# Side-chain substitutions in a minibinder against GroES

The starting design was a helical minibinder of 70 residues, modelled with its first two helices lying against the co-chaperonin GroES of Rickettsia felis.

Target sequence: MSFKPLHDRIAIKPIEHEEKTKGGIIIPDTAKEKPMQGEIVAVGNGIRNKKGEIHPLELKIGDKVLYGKWAGTEIEIKGEKLIVMKETDVFGIIN

Starting design: SKFAEFMRQERILLNYIVHLSESRQMRILEKFANQFFNANEISEGERERYRRAMMAQRRAAQAEYDRRLQ

Folding the sequences together gives this model.
């Protein structure tokens, strides 16, 4: 996939947790509340300062992050849904 | 209601951040609140009510977490 966020933006692939049934029994999704988690799949080059220096992002491709339910903008690239947001909108990296 | 959704989502978030320092928790919660306020068009007059409730829930979650570390 080829998508490059500009400046301080990143692209996140949401991590969807399907609760597989144990023994074929469906467990209702309402019994599990999880925060928005995703994997960084693209990062911008950073912000250029007045001296022309590029300050790269701290987030890297492959980082697992915690982010807000109301953050960012959903886009679709070649059938894949991603969320684009500023690095500063991310709550943190999950190890 | 929007207030109930705010409190529910904060509670979920707290499960993941309560182990961090208070200053880190507050920084994350301010981002969370501002994102919610903008997305849901919460008036300036109501934002203080949301923030106060958010702080109370954080303190309760912190106390619970601290008890489990005994």
């Amino acid at each position: 996939m080829s998508f490059k966020p500009l400046h301080d933006r990143i692209a996140i692939k949401p991590i969807e947790h399907e609760e597989k049934t144990k023994g074929g029994i469906i467990i209702p999704d309402t019994a599990k509340e999880k925060p928005m988690q995703g994997e960084i799949v693209a990062v911008g080059n950073g912000i250029r300062n007045k001296k022309g220096e590029i300050h790269p992002l701290e987030l890297k491709i492959g980082d697992k992050v915690l982010y807000g339910k109301w953050a960012g903008t959903e886009i679709e690239i070649k059938g894949e849904k991603l969320i684009v947001m500023k690095e500063t909108d991310v709550f943190g990296i999950i190890n | 209601s929007k207030f109930a959704e705010f409190m529910r989502q904060e509670r979920i978030l707290l499960n993941y951040i309560v182990h961090l320092s208070e200053s880190r928790q507050m920084r994350i919660l301010e981002k969370f609140a501002n994102q919610f306020f903008n997305a849901n068009e919460i008036s300036e007059g109501e934002r203080e009510r949301y923030r106060r409730a958010m702080m109370a829930q954080r303190r309760a979650a912190q106390a619970e977490y601290d008890r489990r570390l005994q």

On the binder's first helix, Glu5 and Arg8 formed salt bridges with target Lys69 and Glu33, respectively. Binder Ile12 and Tyr16 rested on the target loop around Pro35, while binder Leu13 reached the strand residues Leu66 and Phe91. The second helix covered target Trp70 and Phe91, and its Lys31 and Gln35 formed hydrogen bonds to the target backbone between Thr88 and Val90.

All structures and outcomes here came from computational prediction and assessment of the interface, not from measurement. Each mutant was made from and compared with the reference, meaning the best design up to that point.

## The second helix over target Trp70 and Phe91

The substitution Gln35Leu left the modelled interface about as good as before. Glutamine had formed a hydrogen bond to the backbone of target Asp89. Leucine could not, but it lay against that residue and kept the contact with target Phe91. The binder shifted, its Gln9 moving from target Trp70 to Met36 and its Arg24 gaining a hydrogen bond to the backbone of target Ile93. Gains and losses apparently balanced, and the starting design remained the reference.

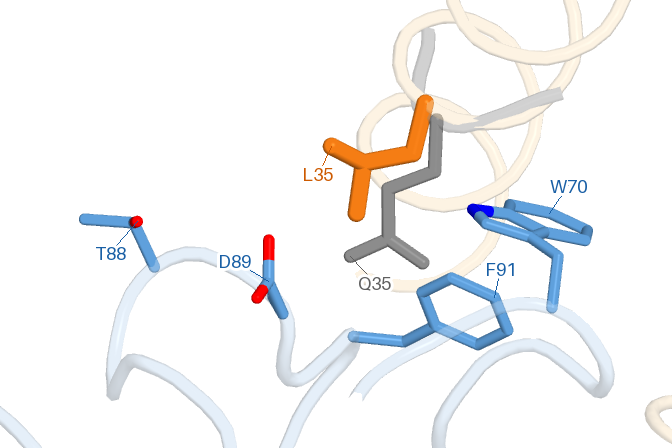
Gln35Leu, with the old binder laid onto the new pose, showing the old side chain in gray, the new one in orange, and target Trp70, Thr88, Asp89 and Phe91 in blue. The close-ups each come from a single predicted structure, whose polar contacts are dashed; the text goes by what most predictions agree on, which may be fewer bonds.

With Phe32Met, the modelled interface improved. Methionine touched target Trp70 and Phe91 just as phenylalanine had, but its neighbours adjusted: binder Lys31 gained contact with target Asp89, and binder Gln35 exchanged target Phe91 for Trp70. A flexible hydrophobic chain may have fitted against the target's aromatic rings more easily than another rigid ring. This mutant became the reference.

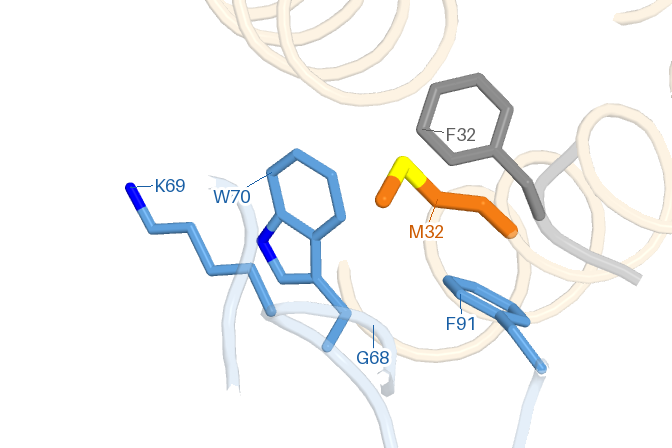
Phe32Met beside target Gly68, Lys69, Trp70 and Phe91.

## The Pro35 loop, the aromatic patch and a binder loop

Ile12Tyr caused the modelled interface to deteriorate sharply. Isoleucine had lain along target Glu33, Lys34 and Pro35, whereas tyrosine left Glu33 and reached target Ile27. Farther away, binder Met32 and Gln35 both lost target Trp70, suggesting that the larger ring could be accommodated only at the expense of packing elsewhere.

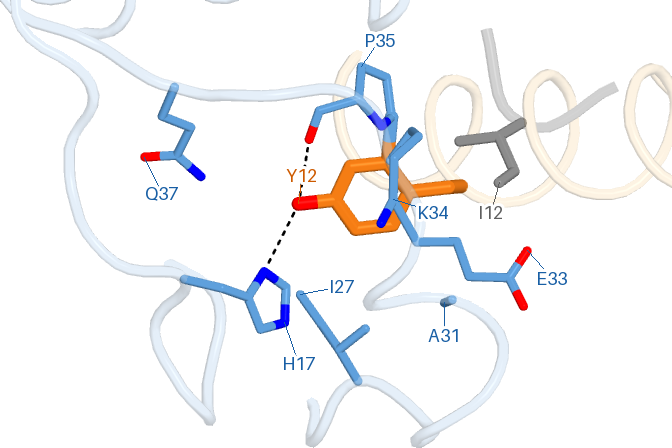
Ile12Tyr with target residues including Ile27, Glu33, Lys34 and Pro35.

The modelled interface deteriorated with Met32Tyr. Tyrosine still met target Trp70 and Phe91, but the contacts that had arrived with methionine disappeared: binder Lys31 left target Asp89, and binder Gln35 left target Trp70. Both aromatic residues had thus fared worse than methionine, supporting the inference that a pliable side chain let its neighbours settle. Met32 was kept.

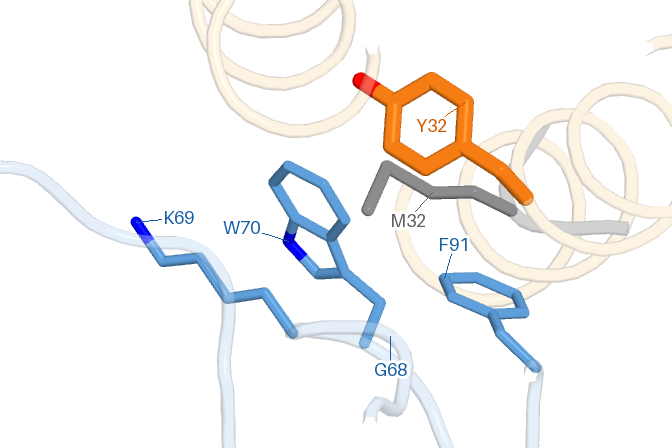
Met32Tyr beside target Gly68, Lys69, Trp70 and Phe91.

Ser43Pro, in a binder loop, made the modelled interface deteriorate. Neither residue had a lasting contact with the target, yet binder Lys31 lost target Asp89 and binder Met32 lost target Trp70. Proline restricts the backbone and might have altered the placement of the second helix, although the contacts did not establish a cause.

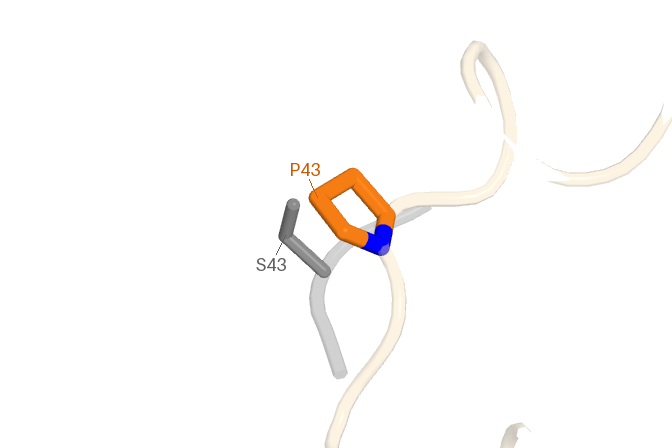
Ser43Pro, with no target residue near enough to be drawn.

## The target backbone from Thr88 to Val90

In the Lys31His mutant, the modelled interface deteriorated severely. Lysine had formed hydrogen bonds to the backbone of target Thr88 and Val90 while lying against Thr88, Asp89 and Phe91. With histidine, the binder could no longer be placed reliably. The shorter, mostly uncharged side chain was probably a poor replacement for an amino group able to reach backbone carbonyls.

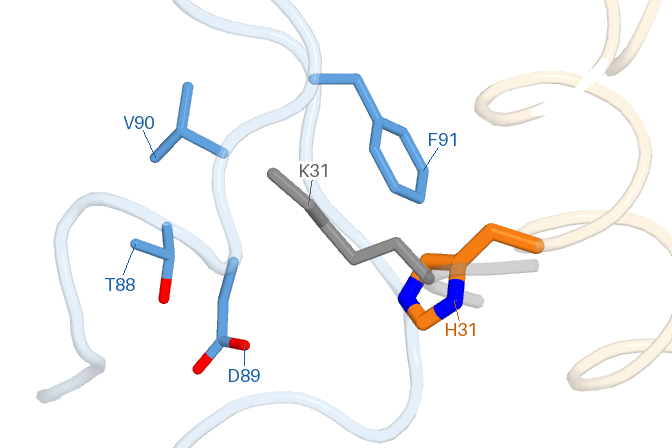
Lys31His with target Thr88, Asp89, Val90 and Phe91.

Lys31Arg also produced a large deterioration of the modelled interface, leaving the binding arrangement uncertain. Arginine preserves the positive charge, so charge alone was evidently insufficient. Its broad, flat guanidinium group may not have fitted where the compact tip of lysine met the target backbone. The reference retained Lys31.

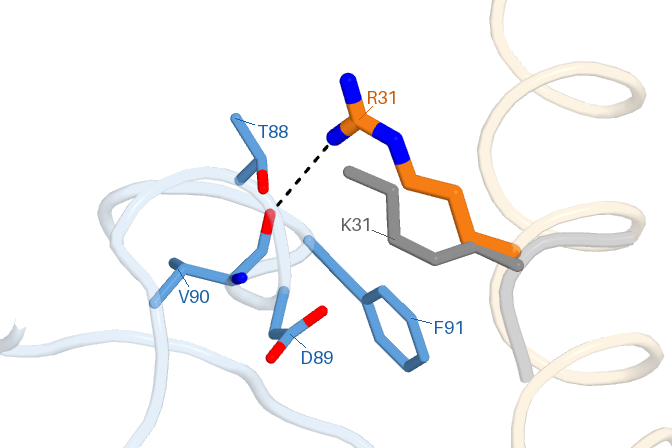
Lys31Arg with the target segment from Thr88 to Phe91.

## The surface around target Leu66 and Phe91

Leu13Tyr improved the modelled interface. Leucine had touched target Leu66 and Phe91. Tyrosine kept both, extended to target Pro35, Tyr67 and Gly68, and formed hydrogen bonds to the backbone of target Met36, Tyr67 and Lys69. A hydrophobic ring tipped with a hydroxyl seemed well suited to a site where nonpolar side chains bordered exposed backbone. Tyr13 joined Met32 in the new reference.

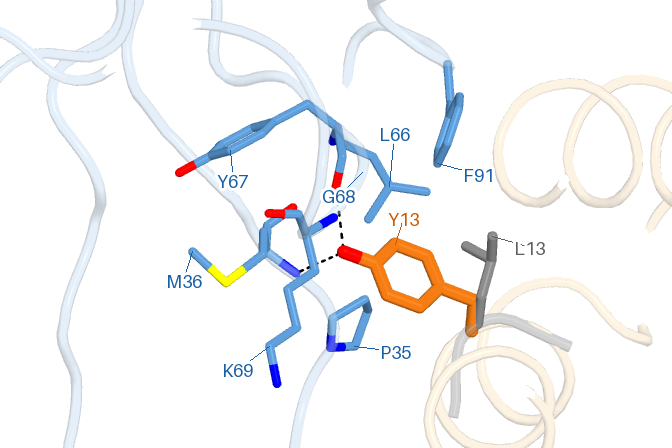
Leu13Tyr among target Pro35, Met36, Leu66, Tyr67, Gly68, Lys69 and Phe91.

After Ile28Leu, the modelled interface deteriorated greatly. Isoleucine had rested against target Phe91, and the leucine mutant had no dependable placement. The two residues share size and hydrophobicity but branch at different carbons, so shape may have mattered, either against the target ring or within the binder. The contact alone did not explain so large an effect.

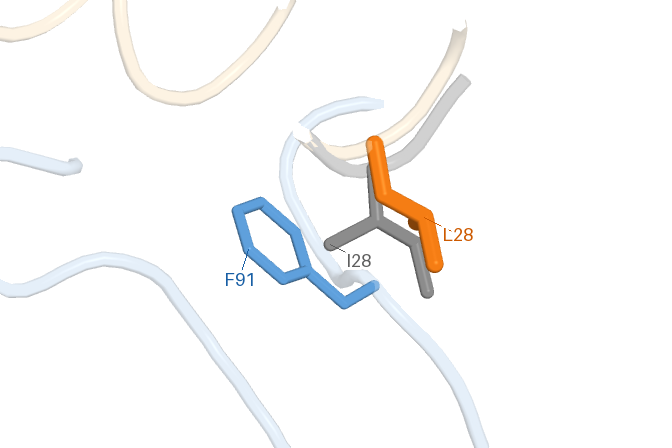
Ile28Leu next to target Phe91.

Gln35Val led to a steep deterioration of the modelled interface. In the reference, glutamine touched target Ala71 and Phe91 and bonded to the backbone of Asp89, but valine kept only Phe91. The binder shifted, bringing its His19 and Leu20 to target Ile94 while its Glu5 lost target Lys69 and Trp70. Because leucine had been tolerated in the starting design, the missing hydrogen bond was unlikely to be the whole cause. Valine's shorter reach and its branching at the beta carbon, which is less favorable in helices, were plausible contributors.

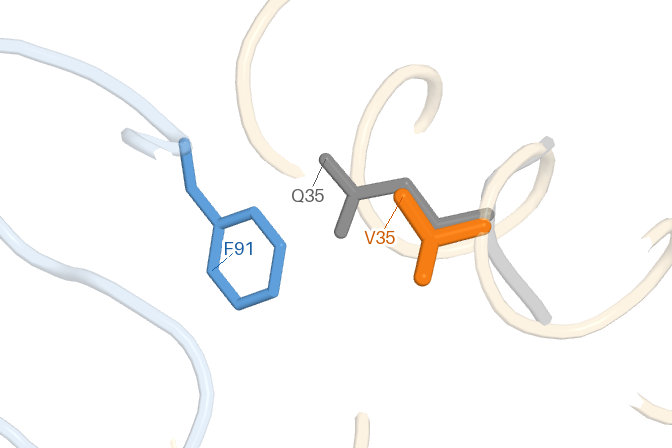
Gln35Val near target Phe91, with the old binder laid onto the new pose.

## The first helix along target Lys69 and Pro35

The modelled interface deteriorated sharply with Glu5Leu. Glutamate had paired with target Lys69 and leaned on Trp70, whereas leucine made no persistent contact. The binder moved, separating its Gln9 from target Lys69 and its Tyr13 from target Gly68. The salt bridge had probably helped to hold this end of the helix in position.

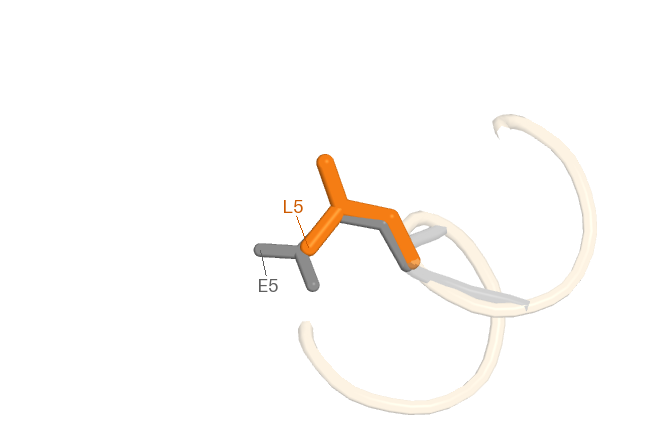
Glu5Leu, with the old binder laid onto the new pose and no target residue close enough to be drawn.

Tyr13His brought a severe deterioration of the modelled interface. The packing and backbone hydrogen bonds of tyrosine gave way to a complex that could not be predicted with confidence. Histidine is also aromatic and can form hydrogen bonds, but it is smaller and more polar, and it may have been a poor partner for target Leu66 and Phe91.

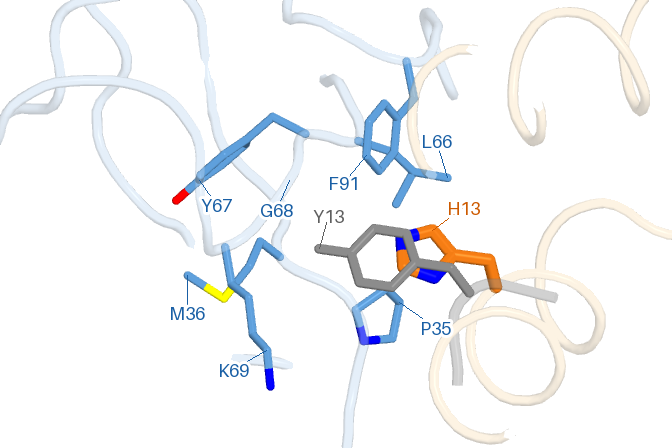
Tyr13His with target Pro35, Met36, Leu66 to Lys69, and Phe91.

With Glu5Gln, the modelled interface deteriorated greatly, and no trustworthy pose emerged. Glutamine has nearly the shape of glutamate but lacks the negative charge needed for a salt bridge with target Lys69. Together with the leucine mutant, this pointed to charge as the important property at binder position 5.

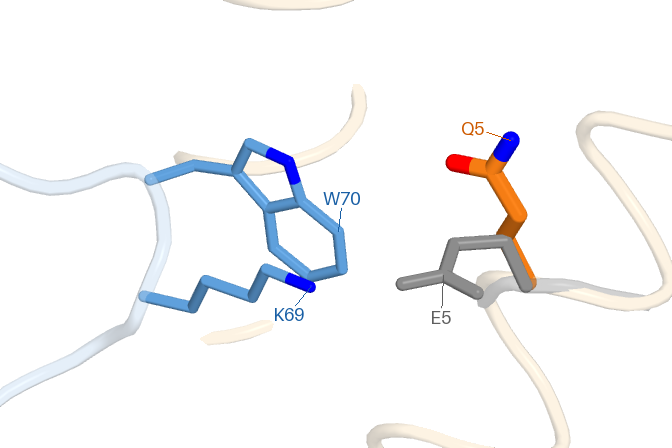
Glu5Gln near target Lys69 and Trp70, with the mutant laid onto the earlier design's pose.

Ile12Asn made the modelled interface deteriorate steeply. Isoleucine had supplied a nonpolar surface against target Glu33, Lys34 and Pro35, and with a polar amide in its place the binder's position became uncertain. Since tyrosine had also fared badly, this loop appeared to prefer a hydrophobic side chain of moderate size.

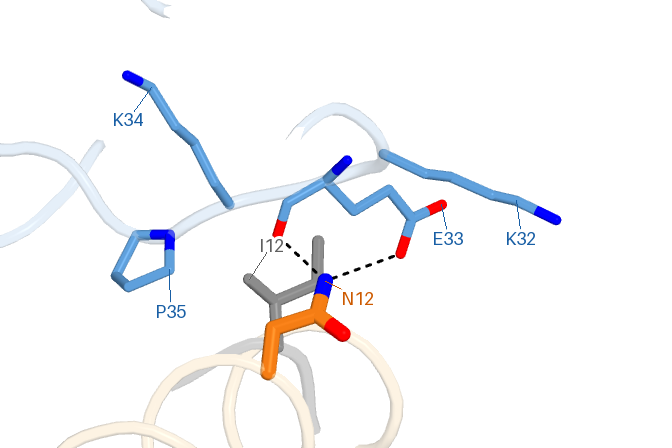
Ile12Asn beside target Lys32, Glu33, Lys34 and Pro35.

For Tyr13Gln, the deterioration of the modelled interface was again large, and the prediction gave no reliable placement. Glutamine could in principle bond to the target backbone as tyrosine had, but it offered little nonpolar surface to target Leu66 and Phe91. As with histidine, hydrogen-bonding ability seemed inadequate without hydrophobic packing. The reference remained the Leu13Tyr/Phe32Met design.

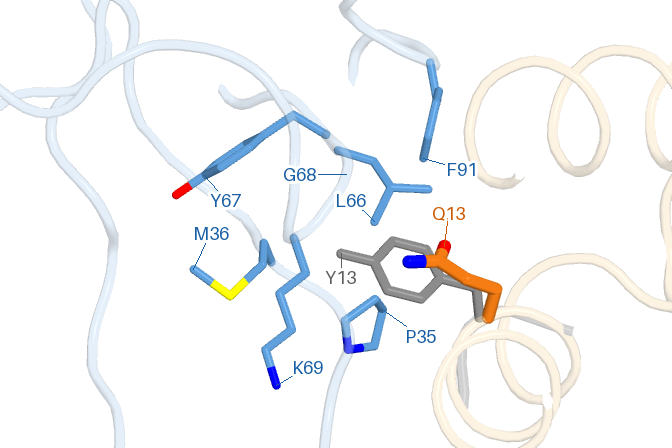
Tyr13Gln laid onto the earlier design's pose, with target Pro35, Met36, Leu66 to Lys69, and Phe91.

## The third helix and the binding face

Tyr50Ile, in the binder's third helix, improved the modelled interface. Neither side chain was in regular contact with the target. Elsewhere, binder Phe6 gained contact with target Trp70, while binder Lys31 lost its contact with target Asp89. Altered packing among the helices might have adjusted the binding face, but the contacts left the reason open. Ile50 was carried forward with Tyr13 and Met32.

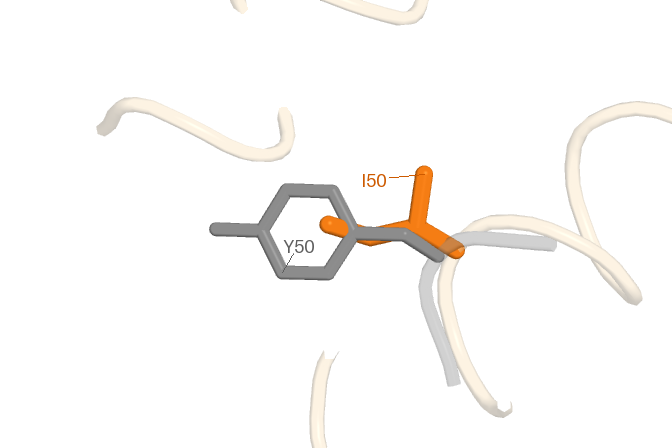
Tyr50Ile, with no target residue near enough to be drawn.

The Tyr16Asp mutant showed a severe deterioration of the modelled interface. Tyrosine had covered target Lys34 and Pro35, whereas with aspartate the binder could not be confidently positioned. Aromatic rings pack well against proline and the hydrocarbon part of lysine. A short carboxylate presumably lost that packing, and the nearby positive charge did not appear to compensate.

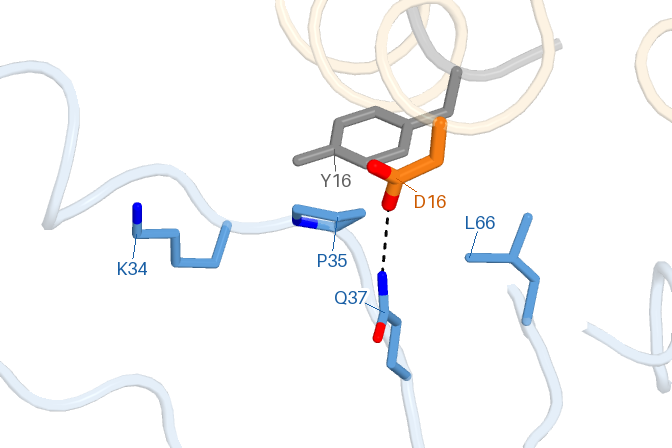
Tyr16Asp with target Lys34, Pro35, Gln37 and Leu66.

With Gln35Thr, the modelled interface deteriorated sharply. Glutamine in this reference touched target Trp70 and Ala71 and bonded to the backbone of Asp89, while threonine touched only target Phe91. The binder shifted, its Glu5 losing the salt bridge to target Lys69 and both its Glu5 and Phe6 leaving target Trp70. A new hydrogen bond from binder Arg24 to the backbone of target Ile93 did not make up the difference. Threonine is polar but shaped like valine, which strengthened the inference that short, beta-branched residues fitted poorly here.

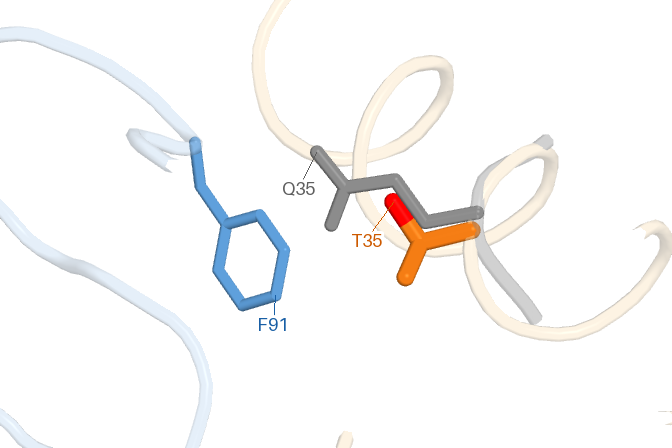
Gln35Thr near target Phe91, with the old binder laid onto the new pose.

The reversion Tyr13Leu left the quality of the modelled interface essentially unchanged. Leucine touched only target Phe91 and gave up the backbone hydrogen bonds, but binder Glu5 gained packing against target Lys69, as did binder Lys31 against target Thr88 and Asp89. These gains may have offset the loss. Tyrosine's earlier advantage thus seemed to depend on the surrounding sequence, which now included Ile50. The reference kept Tyr13.

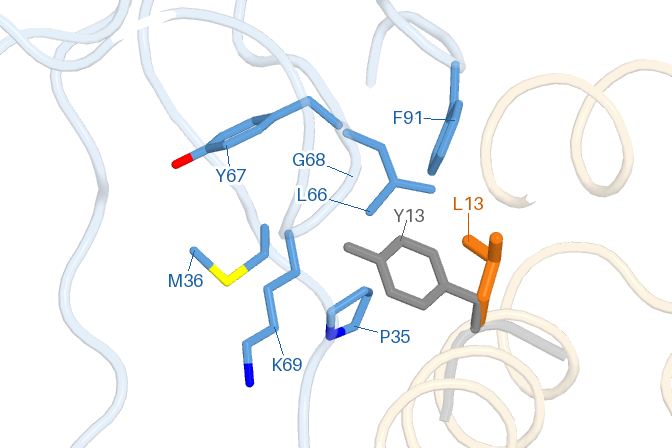
Tyr13Leu among target Pro35, Met36, Leu66 to Lys69, and Phe91.

## The interface as a whole

The best design was Leu13Tyr/Phe32Met/Tyr50Ile. Its modelled interface was greatly improved over that of the starting design and was predicted with confidence.

Final design: SKFAEFMRQERIYLNYIVHLSESRQMRILEKMANQFFNANEISEGERERIRRAMMAQRRAAQAEYDRRLQ

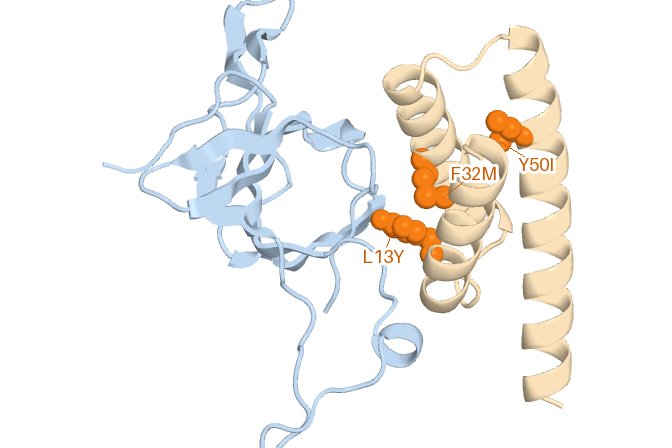
The whole final complex, with the target in pale blue, the binder in pale orange, and the side chains changed by Leu13Tyr/Phe32Met/Tyr50Ile as orange spheres.

On the binder's first helix, the predictions favored a negative charge at position 5 opposite target Lys69, with a compact hydrophobic residue at 12 and an aromatic ring at 16 against the target's Pro35 loop. Position 13 called for hydrophobic bulk near target Phe91. Tyrosine added backbone hydrogen bonds there, although leucine did about as well once Ile50 was present.

On the second helix, they favored isoleucine at 28 against target Phe91, lysine at 31 for the backbone of target Thr88 and Val90, and flexible methionine over an aromatic ring at 32, against target Trp70 and Phe91. Position 35 suited glutamine and, in the starting design, tolerated leucine. Away from the target, isoleucine was preferred to tyrosine at 50.

The changes to avoid, according to the predictions, were removal of the charge at 5, a bulky ring or polar amide at 12, histidine or glutamine at 13, aspartate at 16, short beta-branched residues at 35 and proline at 43. Even Glu5Gln, Ile28Leu and Lys31Arg were strongly disfavored, suggesting that this surface required a close match in both charge and shape.